Redesigning a minibinder against a putative Lactobacillus phage integrase

Target sequence: MQGNTMTQQIKRYTTPGGKVRYKFSFSAGQDTTGKSIMVRRQGFKTKREAQAACAKVLDDIAKGKYKPLSEKRWRYGDFYEQFFLPQYKRAVRGSTYSLLRIHIEKHILPLIGNVYLDKLTPYRCQQVANQLADEMKSYKEVIVHASMVVDEAVKLEMLTKNPFKKISLPRPKKQEDKPENFYTKEELAKFLATAEKEESLEYFAMVQLLADSGMRKGEALALTWADVDLAKGSVSISKTVSHDAKGKLTVNDTKTAAGRRVVYLLPKTVQVLIDYHEQQVKYFAKGDQDRLFNVAAPTVNRVVNRVAKKAGLHNITPHGLRHTNASMLADARLTPAQIQKRLGHKDYQITLETYTHVSDDSNKESTNQFGDWLGKSK

Starting binder sequence: DDDDDDLRRILNLWVDLFAFLDDDDDDDDGGRPRIAREMAEEVISEAIRTGVDEEAYQYAKAAYEAYS

A model of the two together, with the target as the first chain:
């Protein structure tokens, strides 16, 4: 079967001014989208000139050197959005796609989105990296993603080199280190031993309960003896306290169903509460409807601060005991769902989808798992 | 075991995010949305890199969206 080779034909035409001119047009193939690449030239004074120009274009095409008379220059943002992103979406999981979009659209496009790819220099890329290092701790992956976009342009021969490959990644500029608002396992053990030795039984029981349960200060202050099951070793959390502008104590239900929970306590905490309950019954005639702790909210902070000082530890807030508990539960390999169920979360919108399926048996096992972890020397 | 190290690292990042979002006693309310988004991005980034801990990933994604 003979090949169908189209010979380029030079066409003669007459201008409005009556001059004879020559033109040609032909398809040079298709671009990556399947659209025809058309070559059109006109205005030649002689047929011979038109033929020579046509032959040159055909020769340039055959050698891979043809450049269209009009050439789109791509801005980083336009190339990212119109070319890179559709291909990337097909190549990776949805979560990976979403992360790259966050990195590029939030952190990169504001800085270089309007910069033409052929004008993007190593100097400009270095300034981007320096700026991000000043603003965020985990900036290096953002730079990796920004570089990937340029790598695609290099693959398509729109650039010869990727300027992001030429930079030095600075160390992130840290915020001045504040002491962490939580303790290690060893620090917490020292804190609680100090509280046991140096504080009243009421104050010791209070910090012991906060440390074991991870409950909020206001939740602990809202507890009555009716909320505590010493036989099961559990506490029911459904209330919190706050102070109005005059310092008056108010008791409110927790904001969400996720705040209502039963927490199983470690054996040591149960024993401390037994001893404390016996004291409260014997010396103060306390019953089921009486508060566990007759303590003002600011006093909780003062007790924690005082115990930390006596122990030779850095200061933390009562929230720091809750943070310590969450950290130690994670070290004991409880899952985020298990930790969130035990601690309760104040913001319903950030509730794990599987969170409500954590059973009571799982909660007891989580406490046993935590207790086993605590018993290890490390 | 590299998977156990990755799990520990991600859970610690998640704990820091969880504790930050939960803190009612923070007097500094300038920049909290930015800090929350940055912490969430770190959890998201590690979870995607390692393929470890779908729960931490979903929590961090929800937090990022809530503070966008």
């Amino acid at each position: 079967m003979q090949g169908n080779t189209m010979t380029q034909q030079i066409k003669r035409y007459t201008t409005p001014g009556g001059k004879v001119r020559y033109k040609f047009s032909f398809s040079a193939g298709q671009d990556t989208t399947g659209k025809s690449i058309m070559v059109r030239r006109q205005g030649f004074k002689t047929k011979r000139e038109a033929q020579a120009a046509c032959a040159k274009v055909l020769d340039d095409i055959a050698k891979g050197k043809y450049k269209p008379l009009s050439e789109k220059r791509w801005r980083y943002g336009d190339f990212y959005e119109q070319f890179f992103l559709p291909q990337y979406k097909r190549a990776v999981r949805g979560s990976t796609y979403s992360l790259l979009r966050i990195h590029i659209e939030k952190h990169i496009l504001p800085l270089i989105g309007n910069v033409y790819l052929d004008k993007l220099t190593p100097y400009r890329c270095q300034q981007v990296a320096n700026q991000l290092a000043d603003e965020m701790k985990s900036y290096k992956e953002v730079i990796v993603h920004a570089s990937m976009v340029v790598d695609e342009a290099v693959k398509l021969e729109m650039l010869t080199k990727n300027p992001f490959k030429k930079i030095s990644l600075p160390r992130p500029k840290k915020q001045e280190d504040k002491p962490e608002n939580f303790y290690t396992k060893e620090e917490l053990a020292k804190f609680l031993a100090t509280a046991e030795k140096e504080e009243s039984l009421e104050y010791f029981a209070m910090v012991q309960l906060l440390a074991d349960s991870g409950m909020r200060k206001g939740e602990a202050l809202a507890l009555t003896w009716a909320d505590v099951d010493l036989a099961k070793g559990s506490v029911s959390i459904s209330k919190t306290v706050s102070h109005d502008a005059k310092g008056k104590l108010t008791v409110n239900d927790t904001k969400t169903a996720a705040g209502r929970r039963v927490v199983y306590l470690l054996p040591k905490t149960v024993q401390v509460l037994i001893d404390y309950h016996e004291q409260q019954v014997k010396y103060f005639a306390k019953g089921d409807q009486d508060r566990l702790f007759n303590v003002a909210a600011p006093t909780v902070n003062r007790v924690v601060n005082r115990v930390a000082k006596k122990a030779g530890l850095h200061n933390i807030t009562p929230h720091g005991l809750r943070h310590t508990n969450a950290s130690m539960l994670a070290d004991a390999r409880l899952t985020p769902a298990q930790i969130q169920k035990r601690l309760g979360h104040k913001d319903y919108q950030i509730t794990l989808e599987t969170y409500t399926h954590v059973s009571d048996d799982s909660n007891k096992e989580s406490t046993n798992q935590f207790g086993d972890w605590l018993g290890k020397s490390k | 075991d590299d998977d156990d190290d990755d799990l520990r690292r991600i859970l610690n990042l998640w704990v820091d995010l969880f504790a930050f979002l939960d803190d009612d006693d923070d007097d500094d309310d300038g920049g909290r949305p930015r800090i929350a988004r940055e912490m969430a991005e770190e959890v998201i980034s590690e979870a995607i890199r390692t393929g470890v801990d779908e729960e931490a990933y979903q929590y961090a994604k929800a937090a990022y969206e809530a503070y966008s």

Every structure and every effect on binding described here comes from computer prediction, not from measurement.

Problem. The first design makes the change R49V in helix 2 of the starting binder, where R49 has no steady contact with the target. Is the variant predicted to retain less affinity than its parent?

Solution. Yes, it is predicted to retain less. V49 only grazes target E141, and the contacts do not explain the loss. The starting binder remains the parent.

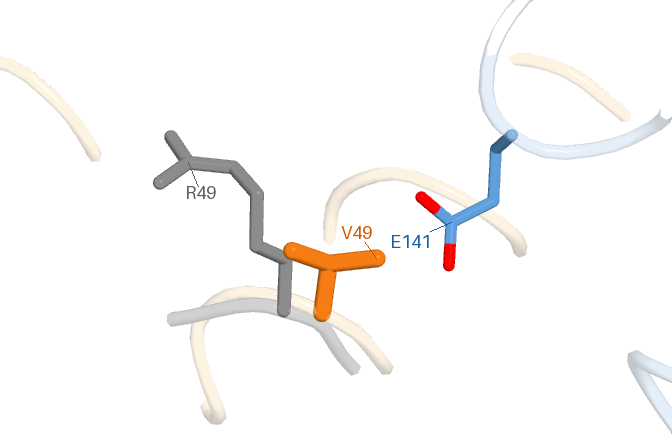
R49V is shown near target E141, with the old side chain in gray, the new one in orange and target residues in blue. These views use one predicted model apiece and draw its polar contacts as dashes; the discussion ignores those that don't recur across predictions.

Problem. The next design combines L7W, D16Y and Y59W. In binder helix 1, L7 brushes target R333 and D16 hydrogen-bonds to target H323. In helix 3, Y59 rests against target Q340, H345, I350 and L352 and hydrogen-bonds to H345. Should this be considered a gain-of-binding variant?

Solution. No, predicted binding falls sharply, and the binder cannot be placed reliably on the target. Three larger aromatic side chains may crowd the interface, but no single one can be blamed. The parent stays.

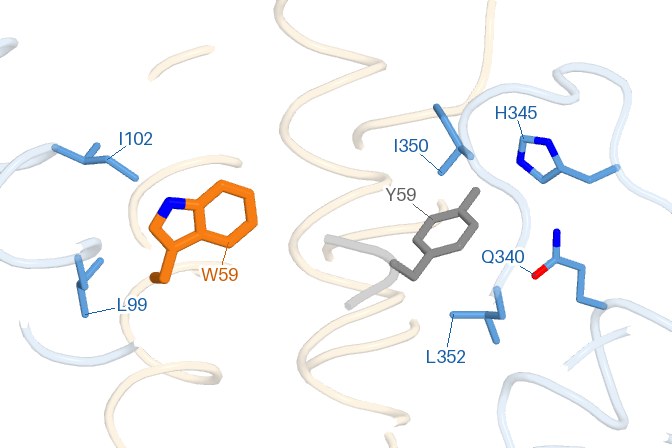
Y59W is shown near target Q340, H345, I350 and L352, with the variant laid onto the parent's pose.

Problem. Binder A19, in helix 1, lies against target H323 and makes a backbone hydrogen bond to target H319. Would you expect A19M to destabilise the complex?

Solution. No, the complex is predicted to be stabilised. M19 keeps the hydrogen bond and packs against target H319, R322, H323 and A326. Its long, flexible side chain probably fills space that alanine leaves empty, outweighing the packing lost at binder V15, I44 and I48. This design becomes the parent.

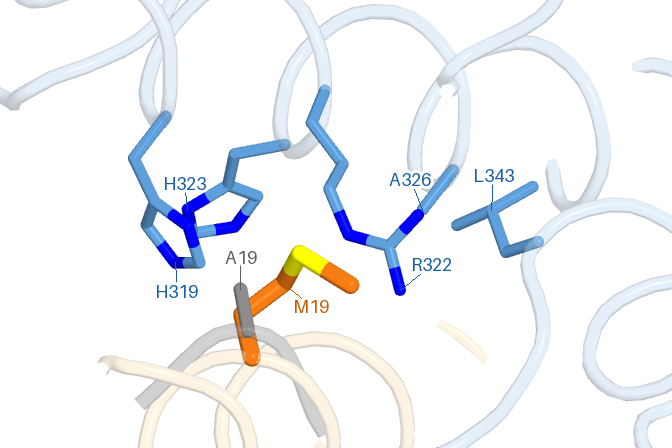
A19M is shown among target H319, R322, H323 and A326.

Problem. Binder M19 now touches target H319, R322, H323 and A326. Determine whether predicted binding rises after M19L.

Solution. No, it falls in the prediction. L19 packs only against H323 and loses the backbone hydrogen bond, while binder D22 and D23 stop packing against target H319. Leucine is also hydrophobic but is shorter and branched, so reach and shape seem to matter here. M19 is kept.

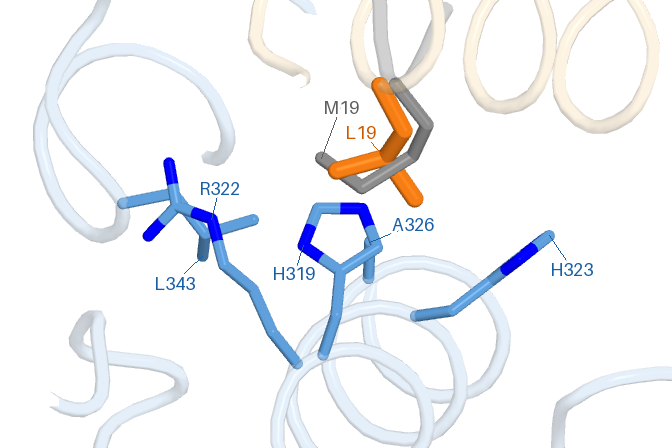
M19L is shown among target H319, R322, H323 and A326.

Problem. This design makes the changes D4E, R8K, N12H and I48K. In binder helix 1, D4 forms a salt bridge with target R333, R8 sits near that same positive charge, and N12 grazes target D331. In helix 2, I48 packs against target S95 and L99. What happens to predicted binding?

Solution. It probably improves. E4 keeps the salt bridge, K8 only skims target D331 and R333, and H12 hydrogen-bonds to target S327 and D331. K48 has no steady contact, and binder E41 loses its hold on target I102 and H107. The new hydrogen bonds and reduced charge repulsion may outweigh those losses, though no change is tested alone. All four pass into the new parent.

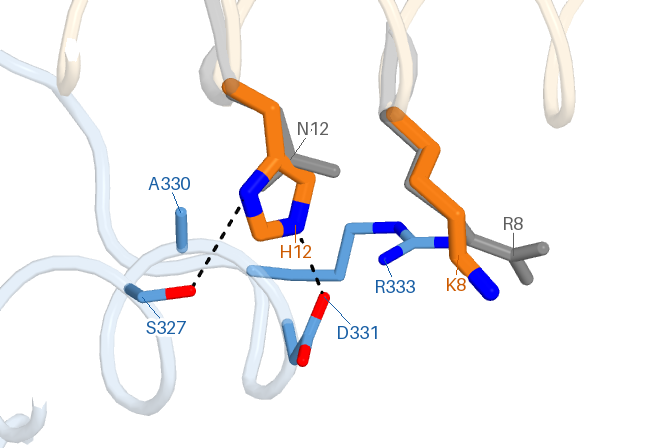
N12H and R8K are shown beside target S327, A330, D331 and R333.

Problem. The next changes are D23S, S45T and K48V. Binder D23, in the loop after helix 1, touches target H319, while S45 and K48 in helix 2 have no steady partners. Is the variant expected to retain less affinity than the parent?

Solution. No, it is expected to hold more. S23 makes a backbone hydrogen bond to target K346. T45 hydrogen-bonds to target H103 and packs against H103 and E141, V48 restores packing on target S95 and L99, and binder E41 regains I102 and H107. Threonine offers both a hydroxyl and a methyl group, and valine suits a leucine neighbour, so helix 2 plausibly sits more snugly. The three changes share the credit and are carried forward.

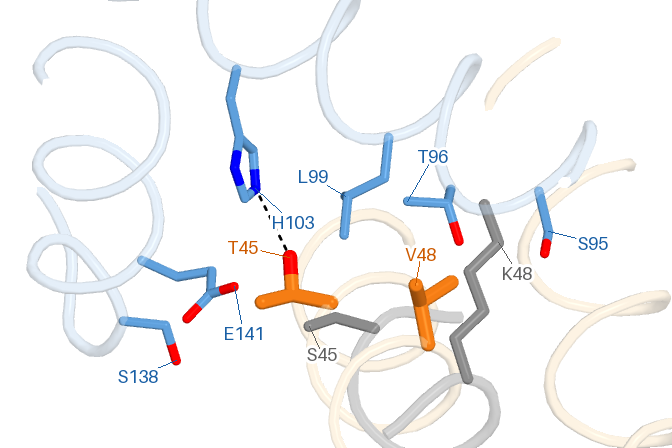
S45T and K48V are shown facing target S95, L99, H103 and E141.

Problem. Consider D24L, E46D, Y57W and A62L together. Binder D24, in the loop, forms a salt bridge with target K346, and E46 in helix 2 brushes target S138. In helix 3, Y57 rests on target S95 and A62 on target I350. Should this design be expected to gain binding?

Solution. No, it suffers a large predicted loss, and no dependable pose emerges. Leucine cannot keep the salt bridge, and the bulkier W57 and L62 may not fit, but these possibilities cannot be separated. The parent is unchanged.

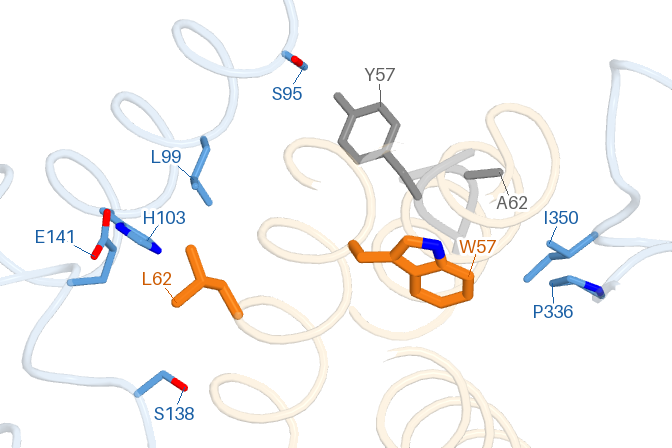
A62L and Y57W are shown near target S95, L99 and I350, with the variant laid onto the parent's pose.

Problem. Binder A66, near the end of helix 3, makes only glancing contact with target I350. Would you expect A66L to destabilise the complex?

Solution. No, predicted stability stays about the same. L66 packs against I350, and the backbone hydrogen bond to target K346 passes from binder S23 to D22. The added hydrophobic contact may be too peripheral to matter, and the change is not kept.

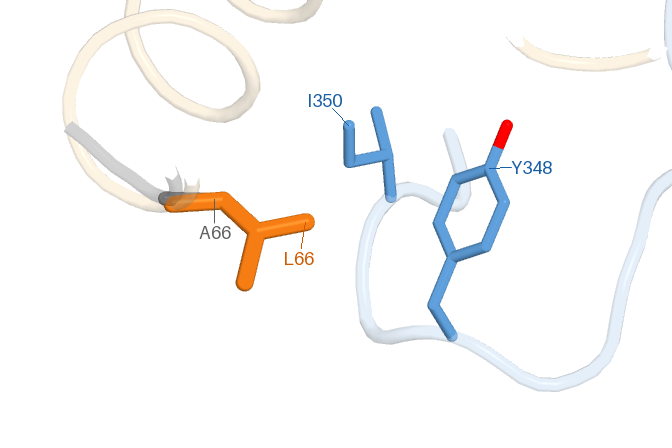
A66L is shown beside target Y348 and I350.

Problem. This design carries D16N, D53F, Y59L and Y64T. Binder D16 hydrogen-bonds to target H323, and D53, in the loop before helix 3, touches target P336. In helix 3, Y59 packs against target I350 and Y64 against target I102. Determine whether predicted binding rises.

Solution. No, it falls steeply in the prediction, and the binder shifts. N16 still bonds to H323, but F53 and T64 have no steady contacts, and L59 moves to target S98 and L99. Binder S23 and T45 lose their hydrogen bonds. Removing two aromatic rings may unseat helix 3, although any of the four changes could contribute. None is kept.

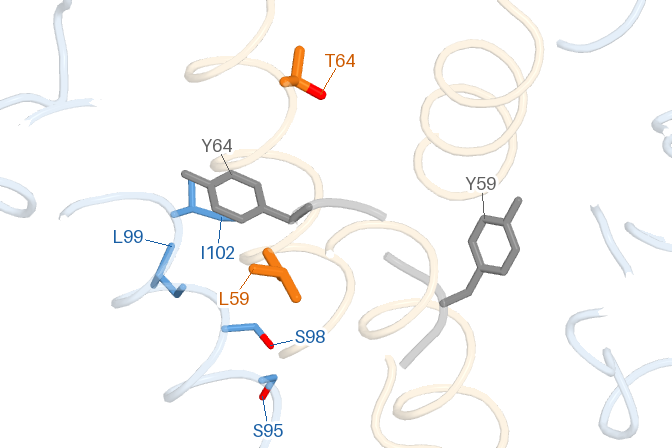
Y59L and Y64T are shown near target S98, L99 and I102, with the parent laid onto the new pose.

Problem. Now take K8R, W14F, D53S and Y59F. In binder helix 1, K8 skims target D331 and R333, and W14 packs against target P336 and I339. Binder D53 touches P336, and Y59 touches target I350. What happens to predicted binding?

Solution. It probably stays level. R8 gains a salt bridge with D331 but again sits near the like charge of R333. F14 keeps both partners, S53 only grazes P336, and F59 packs against target I350 and L352. Phenylalanine appears adequate at both aromatic positions, though gains and losses could be cancelling. The parent stays.

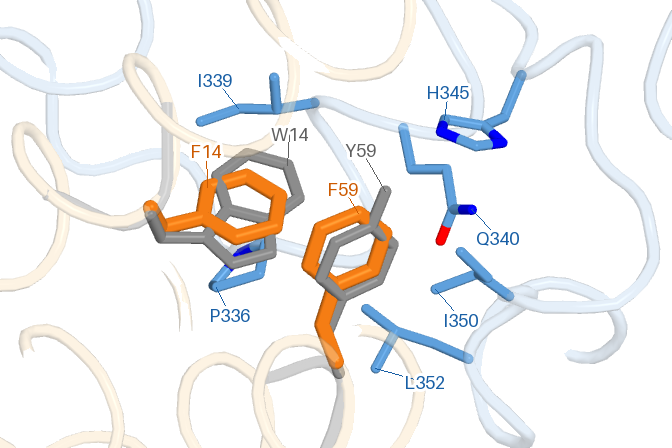
Y59F and W14F are shown near target P336, I339, I350 and L352.

Problem. The changes here are E41A, E42A and A63L. In binder helix 2, E41 packs against target I102 and H107 and hydrogen-bonds to H107, while E42 hydrogen-bonds to target S138. In helix 3, A63 brushes target I350. Is the variant predicted to retain less affinity than the parent?

Solution. Yes, it is predicted to retain much less. The pose shifts, A41 touches target E141 instead, and A42 has no steady contact. L63 packs against I350, but binder D16 and T45 lose their hydrogen bonds. The glutamates probably help position helix 2, though the bulk of L63 may also play a part. The changes are dropped.

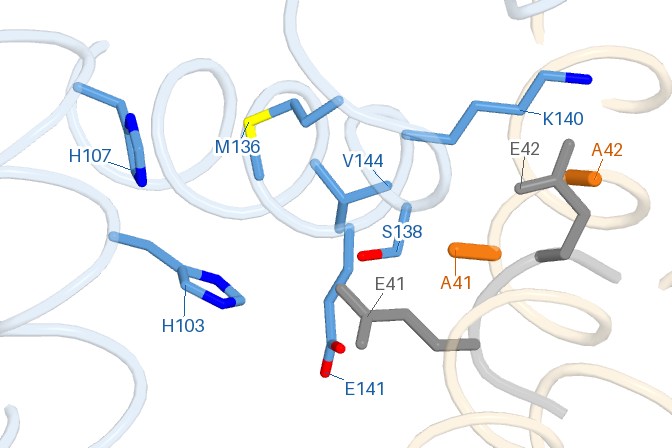
E41A and E42A are shown near target H107, S138 and E141.

Problem. Binder S23, in the loop, makes a backbone hydrogen bond to target K346. Should S23Y be considered a gain-of-binding variant?

Solution. No, it is predicted to lose binding. Y23 gives up that bond and lies against target H319, as the earlier aspartate did. A small side chain may let the loop settle closer to K346. S23 is kept.

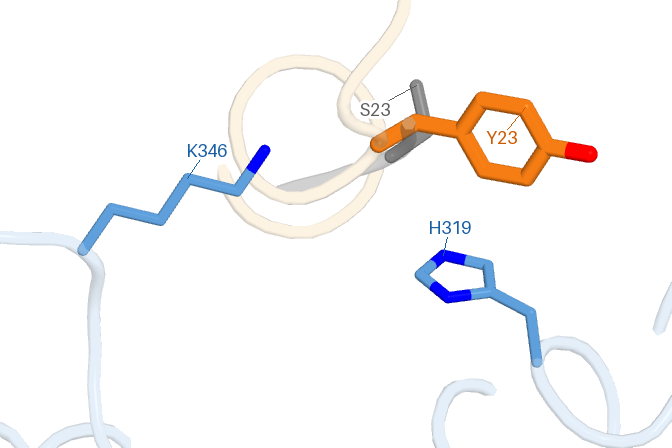
S23Y is shown near target H319 and K346.

Problem. This design makes E4D, F18Y and L21I, all in binder helix 1. E4 forms a salt bridge with target R333, F18 packs against target Q340, L343 and H345, and L21 grazes target K346 and I350. Would you expect the complex to be destabilised?

Solution. No, its predicted stability is about the same. D4 keeps the salt bridge, Y18 keeps the ring contacts and adds a hydrogen bond to the backbone of target G344, and I21 packs against I350. These conservative changes seem to preserve the fit without improving it, and the parent stays.

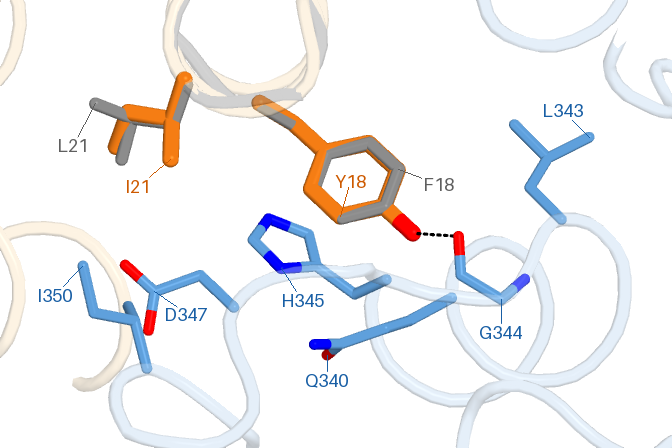
F18Y and L21I are shown near target Q340, L343, G344, H345 and I350.

The best design overall carries D4E, R8K, N12H, A19M, D23S, S45T and I48V. It has a confidently modelled interface and is predicted to bind far better than the starting binder.

Final binder sequence: DDDEDDLKRILHLWVDLFMFLDSDDDDDDGGRPRIAREMAEEVITEAVRTGVDEEAYQYAKAAYEAYS

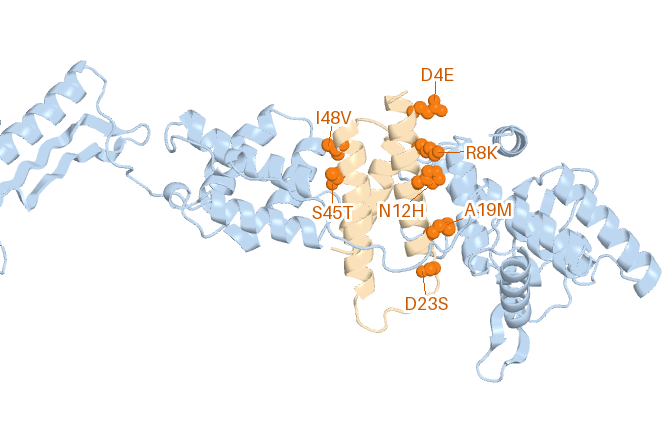
The final complex is shown with the target in pale blue, the binder in pale orange and the side chains that differ from the start as orange spheres.

Along binder helix 1, the predictions favor methionine at 19, reaching target R322, H323 and A326; this is the one gain traced to a single change. They also favor aromatic rings at 14 and 18, against the target surface from P336 to H345. Polar contacts surround this packing: an acid at 4 for target R333, H12 for target S327 and D331, D16 for target H323, and D22 for target R216 and R322. In the loop, a small S23 and an acidic D24 suit target K346.

In helix 2, the favored designs keep E41 and E42 for target H107 and S138, threonine at 45 for target H103, and a compact hydrophobic residue at 48 for target L99. In helix 3, they keep aromatic rings at 57, 59 and 64, facing target S95, I350 and I102 respectively. Most of these preferences rest on grouped changes or on contacts alone.

The predictions disfavor leucine at 19, tyrosine at 23 and valine at 49. The largest predicted losses come from combinations that add bulk at several interface positions or strip away acidic or aromatic contacts, and extra packing on target I350 brings no evident benefit.